Engineer: An asparagine on one of the target's strands sits amid the binding site, within reach of the antibody's light-chain loops. The target is a DUF1922 domain-containing protein from a Thorarchaeota archaeon, and the binder is an Fv.

Target sequence: MSETRGMIRVYRCSRCHNVGYSRVGEKSDDSMCSLCSATISHSPSAIYVETPEEAQQRMRAMVMRGEFDKPGVKRGLGVKRRVYNIVLSLVETNRGRPVTREQVMQECDDAKIANEKANNFLSQLEDEGLLISDEGLLTVAGGGTA

Starting Fv: VH: QVQLQQSRAELARPGASVKMSCKASGYTFTKYSMQWVKQRPGQALEWIGYIFPDDGSTKNNQKFKDKATLTADKSSSTAYMQLSSLTSDDSAVYYCARLGMGFDYWGQGTTLTVSS VL: DIVLTQSPAILSVTPGDSVSLSCRASQSVLFNLHWYQQRSHESPRLLITYVSYLRSGIPSRFSGNGSGTDFTLNINSVETEDFGMYFCQQLISSPPTFGGGTKLEIK

Modelled complex:
């Protein structure tokens, strides 16, 4: 019985800026950017997942968070990105624990995001797998994944 | 403001070579690869290849391996593409584009007409 | 090479209509799928990166969704400035490839 082992490294290439993934056997393995072939090594900011579906979710989170954006291009300029970052900030302030939808809606209102828009984007973010909600509590996907 | 300014339209005969340019401004030229794209009338966009201006390294689409030569001049923030052994199939609009998250900035295009 | 197939090839609409443009990949590109607009005699313009993230300055009537192999660009209430060609592009692997395009034209 052969078994595919290893994990998927989700990365933003420091050379060409592309977000991608590669399969590795261990965290110490090097891989290559799928687009420009630059070497991709483990770093403390690297994200590891087991399935392509989870990789897709984490790639979206990387883009949404802007963690690999250049200095000076930190803010998502679209309202959807602002809503996501509000949730992330509230969760970080709550020591990584989920926050209430009411807290999120209040923060959106303080940021002058109309309630209807905020609700629509929260629903879109959940459908895309970037947010998780349960019984009125919201968190960001992948926030509890090691 | 990021801008990519391409050289003017070219008219060439079969068998000749042409060299077109893409001058970048408004960002650090050596921090991004420069991409080259071909578009024939009524056809899809075709990726030709890229250059990293910092060290001059390139990668070409296999279709263009012996057709296109990519270079860059850091001092003038200009990328170049030379097309050799021209045929009528090389008649197209050629774009340069910067790779960021997607091809986020494009030049205005250089039209090449190859006719006998 | 990853082939991207766009449909329909031509989409004729009246301003104010809402439309969806399809892009289908020959193999999974995860979320590394991008959309460009090209008006007549202009260069392409990046609209959306990574399936659903609008570029700064792109109107909110544009949206994208999908994953893996099936992707959609939506335009809610088409305006006269939206007519032109739309291309999808994958950047998951080399060579980068584009779809054949959908022409959005006035009915």
């Amino acid at each position: 019985m052969s078994e595919t082992r290893g994990m998927i490294r989700v990365y933003r290439c420091s050379r060409c800026h592309n977000v991608g993934y590669s399969r590795v056997g261990e965290k110490s393995d090097d891989s290559m950017c799928s687009l420009c072939s630059a070497t991709i090594s483990h770093s403390p900011s690297a994200i590891y997942v087991e399935t392509p579906e989870e990789a897709q979710q984490r790639m979206r989170a990387m883009v949404m968070r802007g963690e690999f954006d250049k200095p000076g291009v930190k803010r998502g300029l679209g309202v959807k990105r602002r809503v996501y970052n509000i949730v992330l900030s509230l969760v970080e302030t709550n020591r990584g624990r989920p926050v209430t939808r009411e807290q999120v809606m209040q923060e959106c209102d303080d940021a002058k995001i109309a309630n209807e828009k905020a609700n629509n984007f929260l629903s879109q973010l959940e459908d895309e797998g970037l947010l998780i909600s349960d019984e009125g509590l919201l968190t960001v996907a992948g926030g509890g994944t090691a | 403001q990021v801008q990519l300014q391409q050289s003017r339209a070219e008219l060439a005969r079969p068998g000749a070579s042409v060299k077109m340019s893409c001058k970048a401004s408004g960002y650090t030229f050596t921090k991004y690869s420069m991409q080259w794209v071909k578009q024939r009338p009524g056809q899809a966009l075709e990726w030709i290849g890229y250059i990293f201006p910092d060290d001059g390294s390139t990668k070409n689409n296999q279709k263009f391996k012996d057709k296109a030569t990519l270079t860059a001049d850091k001092s003038s923030s200009t990328a170049y593409m030379q097309l050799s052994s021209l045929t009528s199939d090389d008649s197209a609009v050629y774009y340069c584009a910067r790779l960021g998250m997607g091809f986020d900035y494009w030049g205005q295009g250089t039209t090449l007409t190859v006719s006998s | 090479d990853i082939v991207l197939t766009q449909s329909p090839a031509i989409l004729s609409v009246t301003p104010g209509d809402s439309v969806s443009l399809s892009c289908r990949a020959s193999q999974s590109v995860l979320f590394n799928l991008h959309w460009y607009q090209q008006r007549s005699h202009e260069s392409p313009r990046l609209l959306i990166t990574y399936v659903s993230y609008l570029r700064s300055g792109i109107p909110s009537r544009f949206s994208g969704n999908g994953s893996g192999t099936d992707f959609t660009l939506n335009i809610n209430s088409v305006e006269t400035e939206d007519f032109g060609m739309y291309f999808c592009q994958q950047l998951i692997s080399s060579p980068p490839t584009f779809g054949g395009g959908t022409k959005l034209e006035i009915k």

How do they fit together?

Analyst: Every structure and binding effect here is a computed estimate that only experiments could confirm. HC and LC mark heavy- and light-chain positions, numbered sequentially along each chain, and unlabelled residues are the target's. That asparagine is N18. The HC covers R15, C16, H17 and C36, while the LC spans N18, V19, the S34 and L35 loop, and a helix from Q56 to M64. Each trial is compared with the baseline, the best design so far.

Engineer: Is HC Y32F, in CDR-H1, deleterious to binding?

Analyst: No, it is predicted to be neutral. Tyrosine rests against H17, and phenylalanine does the same, so the hydroxyl appears dispensable. The baseline keeps tyrosine.

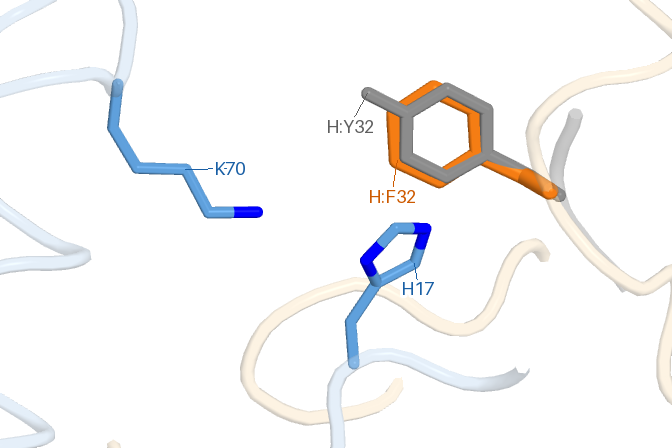
HC Y32F near H17 and K70, with the old side chain gray, the new one orange and target residues blue. Dashes in these pictures mark polar contacts in a single prediction; only those that persist from model to model count as bonds in the text.

Engineer: Sort HC Y32F with LC S93L into a bin: stronger binder, weaker binder or no change.

Analyst: No change is predicted. The ring stays on H17, and the CDR-L3 leucine only grazes S34 and L35, as serine does. Elsewhere, LC L30 picks up P52, LC F31 reaches V63 and the LC G66 backbone hydrogen-bonds to Q56, while HC L99 loses C16. These exchanges bring no net benefit, and neither mutation is kept.

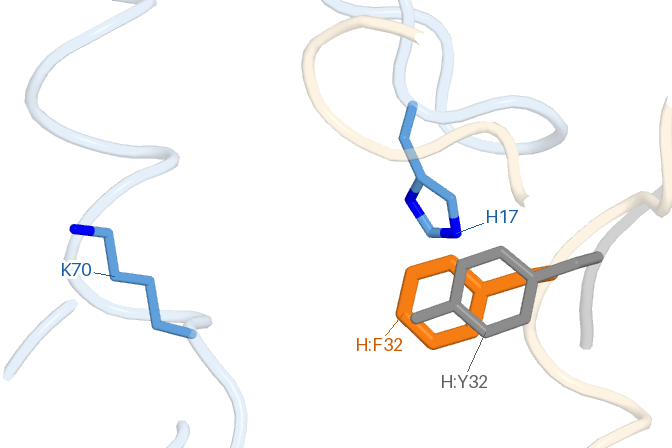
HC Y32F in this trial, with H17 and K70.

Engineer: Is the HC D54Y version a better binder than the baseline?

Analyst: No, they are modelled as on par. The CDR-H2 aspartate forms a salt bridge with R15, whereas the tyrosine lies against E128 in a different pose. With the whole binder repositioned, the tie says little about that salt bridge's worth. Aspartate stays.

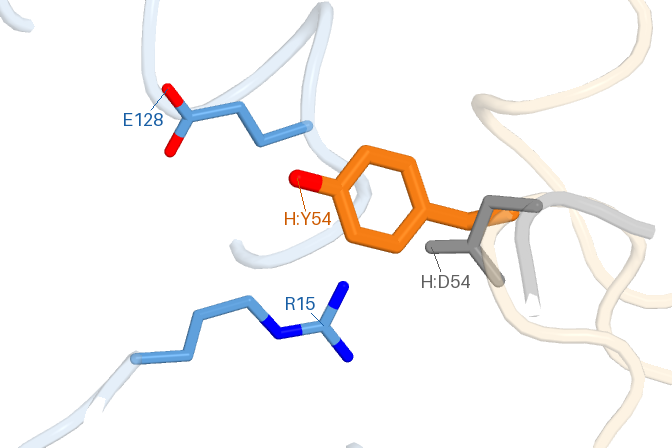
HC D54Y with R15 and E128, the old binder laid onto the new pose.

Engineer: Tell me whether HC Y50K affects binding.

Analyst: It seems to: predicted binding weakens. This CDR-H2 tyrosine only brushes C36, and the lysine variant has no reliable pose. Such slight contact doesn't explain the loss, though replacing a ring with a flexible positive chain near the R15 patch could be unfavorable. The mutation is dropped.

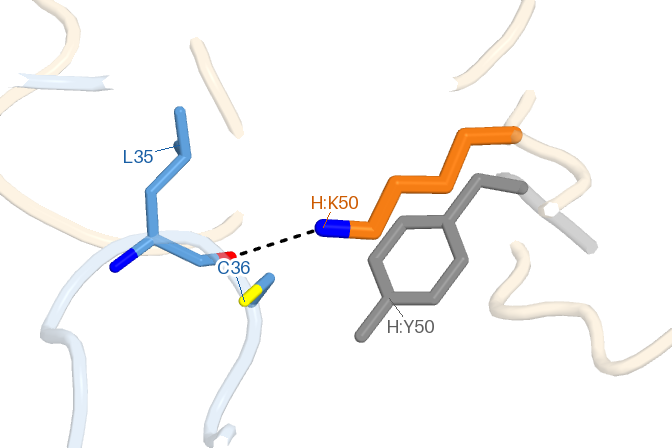
HC Y50K with L35 and C36.

Engineer: True or false: LC L91P/I92G would outperform the baseline.

Analyst: False, it is expected to underperform by a wide margin. In the baseline, LC L91 sits against L35 and hydrogen-bonds to N18 through its backbone, and the LC I92 backbone bonds to S34. The variant cannot be placed with confidence. Proline restricts a backbone and glycine loosens it, so either could disturb CDR-L3, but the blame can't be divided. Neither is kept.

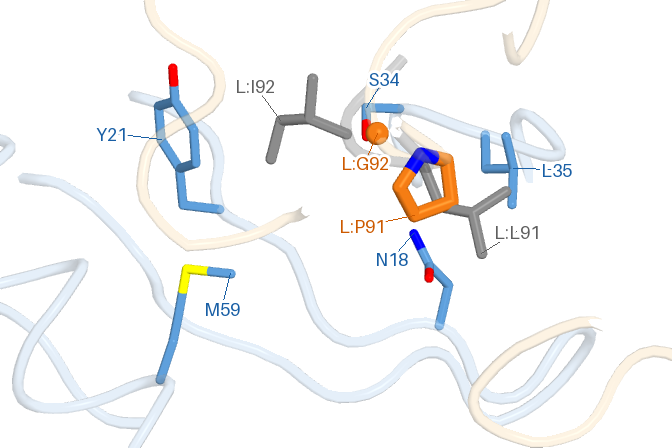
LC L91P/I92G laid onto the earlier design's pose, with N18, S34 and L35 among the target residues.

Engineer: Is LC S28V an upgrade?

Analyst: No, more of a sidegrade in the predictions. Neither serine nor valine at this CDR-L1 position makes lasting contact with the target, so the added hydrophobic surface apparently has nothing to work on. Serine stays.

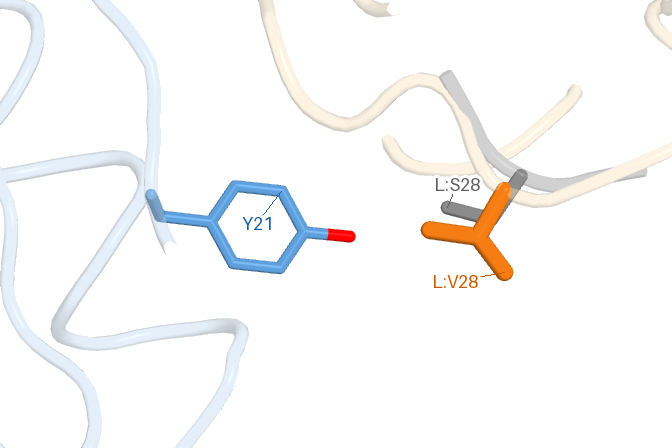
LC S28V with Y21, the old binder laid onto the new pose.

Engineer: Is HC G100T deleterious?

Analyst: Yes, on this baseline it is predicted to be. The CDR-H3 glycine skims C16 and H17, and with threonine no dependable pose emerges. A branched side chain might restrict the loop in this setting, but the contacts don't establish a cause. The baseline keeps glycine.

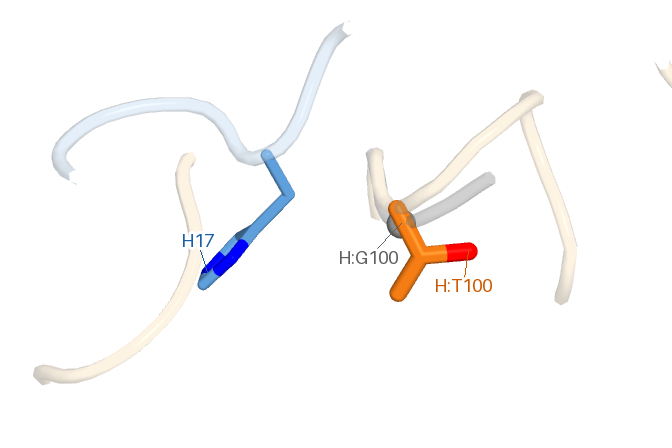
HC G100T with H17, the variant laid onto the earlier design's pose.

Engineer: Which bin for LC S94E: stronger, weaker or no change?

Analyst: No change, as computed. The CDR-L3 serine just touches S34 and L35, while the glutamate variant forms a backbone-to-backbone hydrogen bond with S34. That bond doesn't use the carboxylate and brings no evident gain, so serine remains.

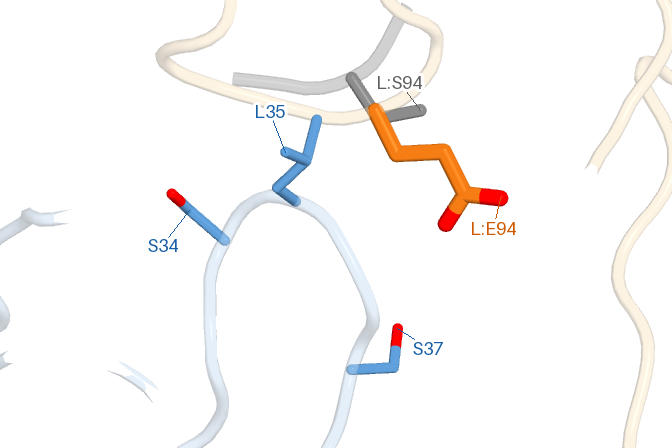
LC S94E with S34, L35 and S37.

Engineer: Does HC F52I make a better binder than the baseline?

Analyst: No, a poorer one is predicted. The CDR-H2 phenylalanine lies across R15, C16 and C36, and the isoleucine variant lacks a trustworthy pose. A flat ring can stack against arginine and cover neighboring cysteines, which a shorter, branched chain probably does less well. Phenylalanine stays.

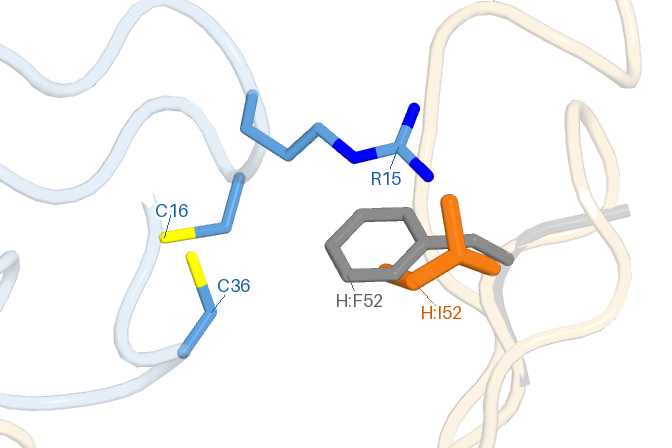
HC F52I laid onto the earlier design's pose, with R15, C16 and C36.

Engineer: Does LC Y50A affect binding?

Analyst: It seems to: modelled binding weakens. This CDR-L2 tyrosine hydrogen-bonds to N18 and the V19 backbone, and rests on V19 and V63. Alanine offers neither the hydroxyl nor the ring, which plausibly explains why its pose is uncertain. Tyrosine is retained.

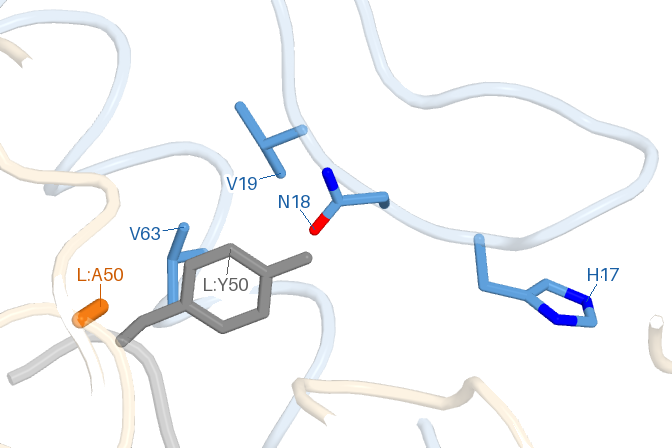
LC Y50A with H17, N18, V19 and V63.

Engineer: True or false: LC L91V would outperform the baseline.

Analyst: True, it is predicted to outperform it. Valine preserves leucine's backbone bond to N18 and its packing against L35, but the pose shifts. LC F31 gains V63, while the HC loses the HC K31 backbone bond to H17, the HC F52 contact with C16 and the HC D54 salt bridge to R15. The smaller side chain may let the Fv settle differently, although these contacts don't clearly account for the gain. LC L91V enters the baseline.

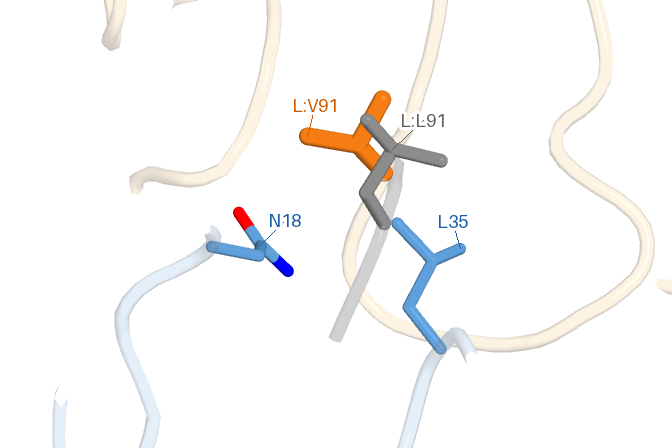
LC L91V with N18 and L35.

Engineer: Is HC S33L an upgrade?

Analyst: Yes, a predicted upgrade. The CDR-H1 serine has no persistent contact, whereas leucine reaches R15 and C16, probably filling space against the cysteine and the arginine's aliphatic stem. HC Y50 also gains a hydrogen bond to R15, and LC S94 settles against L35. The HC D55 salt bridge to R15 disappears, so improvement is possible without it. HC S33L is carried forward alongside LC L91V.

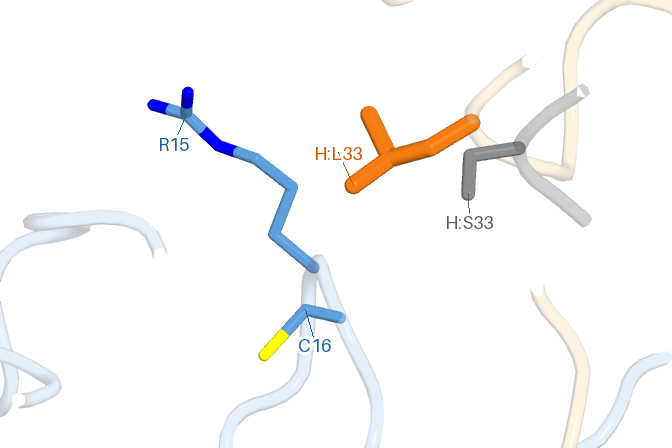
HC S33L with R15 and C16.

Engineer: Is HC Y50W/G100T deleterious?

Analyst: No, the pair is computed to be advantageous. By now HC Y50 lies against C36 and hydrogen-bonds to R15 and the C36 backbone. Tryptophan gives up those bonds and packs against R15 and C36, while threonine skims C16 and H17 just as glycine does.

The broader ring is a tempting explanation, especially as HC G100T alone is unfavorable on the starting design. But the background has changed and tryptophan is never tested alone, so the credit belongs to the pair. Both join the baseline.

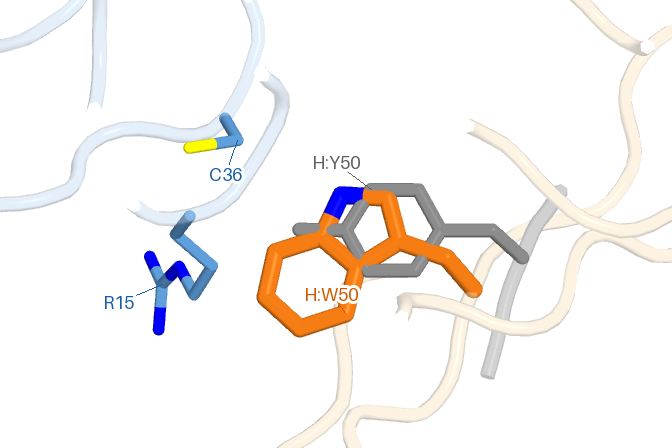
HC Y50W with R15 and C36.

Engineer: Sort LC L30M: stronger, weaker or no change.

Analyst: A weaker binder is predicted. The CDR-L1 leucine nestles against Y21, Q56 and M59, and methionine touches the same residues in a shifted pose. The contacts alone don't explain the drop, though leucine's branched, less flexible shape may fit better. Leucine stays.

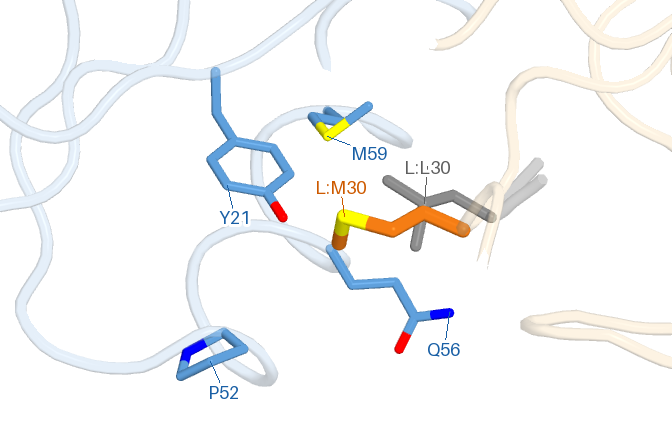
LC L30M with Y21, P52, Q56 and M59.

Engineer: Is HC L33R with LC L30K a better binder than the baseline?

Analyst: No, it is expected to be far poorer. The pose is different: HC position 33 leaves R15 and C16 and merely grazes G129 and A141, while LC position 30 loses Y21, Q56 and M59 with no stable replacement. Both mutations put positive charge where leucine packs, and the arginine might also be repelled by R15. Their separate effects are unknown, and both leucines remain.

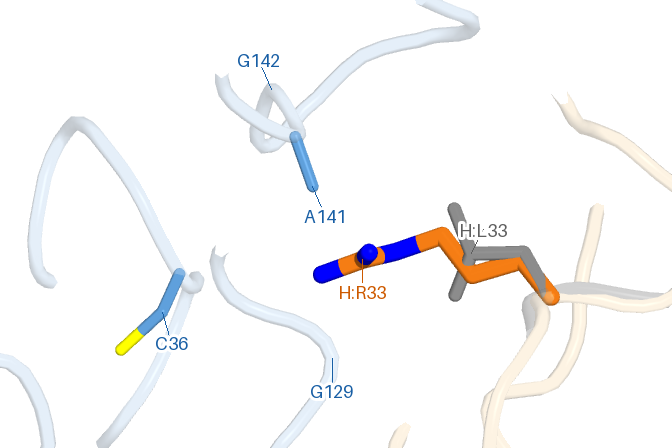
HC L33R with C36, G129, A141 and G142, the old binder laid onto the new pose.

Engineer: Tell me whether HC L33S with LC V91L affects binding.

Analyst: It seems to: predicted binding weakens sharply. These reversions remove the leucine on R15 and C16 and restore the larger side chain beside N18 and L35, and no convincing pose results. That agrees with the earlier gains at each position, and suggests HC Y50W/G100T cannot sustain the improvement by itself. The baseline is unchanged.

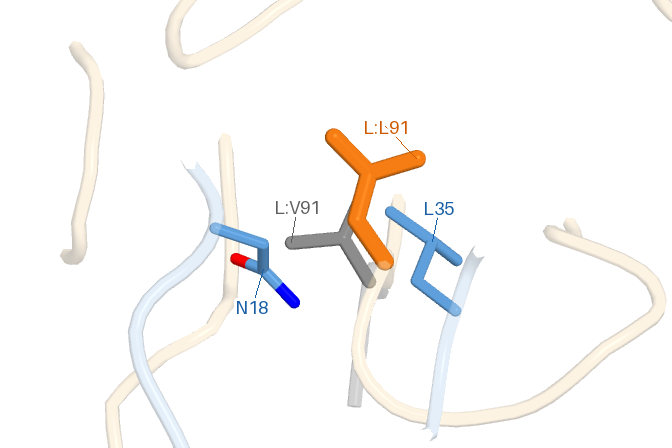
LC V91L with N18 and L35, the variant laid onto the earlier design's pose.

Engineer: True or false: LC Y50D would outperform the baseline.

Analyst: False, it is predicted to fall far short. Tyrosine still bonds to N18 and the V19 backbone and covers V19 and V63, while the aspartate variant has no settled pose. Aspartate can accept hydrogen bonds, but it is short and would put charge against the valines. Together with the alanine result, this suggests the position needs tyrosine's reach and ring. Tyrosine stays.

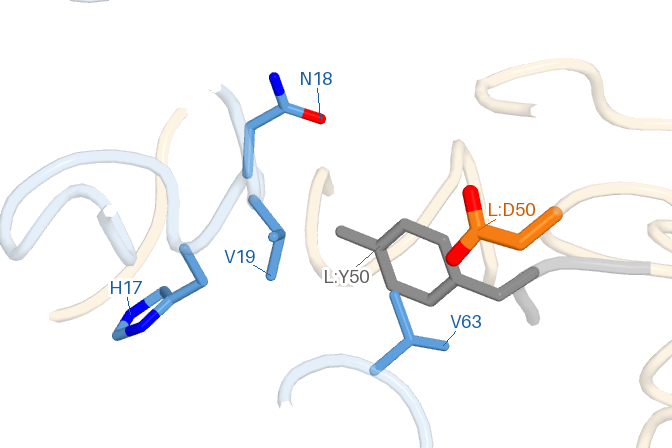
LC Y50D with H17, N18, V19 and V63.

Engineer: Which design is best overall?

Analyst: The one carrying HC S33L/Y50W/G100T and LC L91V. It is predicted to bind far better than the starting Fv, with a confidently modelled interface.

Final Fv: VH: QVQLQQSRAELARPGASVKMSCKASGYTFTKYLMQWVKQRPGQALEWIGWIFPDDGSTKNNQKFKDKATLTADKSSSTAYMQLSSLTSDDSAVYYCARLTMGFDYWGQGTTLTVSS VL: DIVLTQSPAILSVTPGDSVSLSCRASQSVLFNLHWYQQRSHESPRLLITYVSYLRSGIPSRFSGNGSGTDFTLNINSVETEDFGMYFCQQVISSPPTFGGGTKLEIK

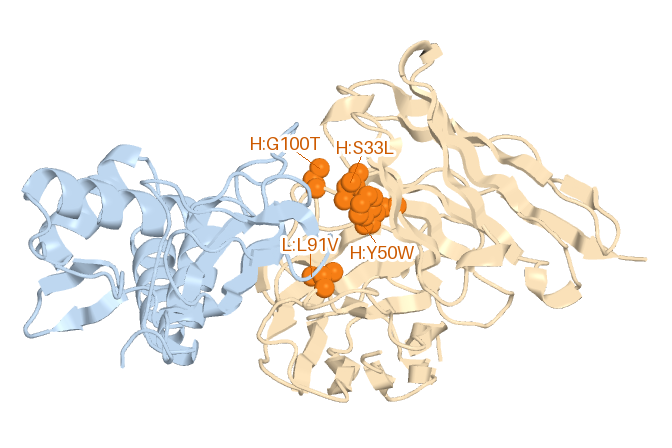
The whole final complex, with the target pale blue, the binder pale orange and side chains that differ from the start as orange spheres.

Engineer: What does this target want from a binder?

Analyst: The predictions favor hydrophobic and aromatic cover over R15, C16 and C36, supplied by HC L33, HC W50 and HC F52, with HC T100 supported only in combination with the tryptophan. Tyrosine or phenylalanine at HC position 32 serves against H17.

At N18 and V19, they favor LC Y50, which combines hydrogen bonding with packing. In CDR-L3, they prefer a compact valine at LC position 91 against L35, and a backbone able to bond to N18 and S34. Leucine at LC position 30 suits Y21, Q56 and M59. LC N32 also bonds to N18 and V19, and LC F31 and LC Y53 cover the helix, though these are never mutated.

The predictions argue against losing the rings at HC positions 50 and 52 or LC position 50, putting charge on these packing positions, or pairing proline and glycine at LC positions 91 and 92. The substitutions tried at LC positions 28, 93 and 94 offer no predicted gain. Around R15, the favored design relies on close packing and does without the starting salt bridges.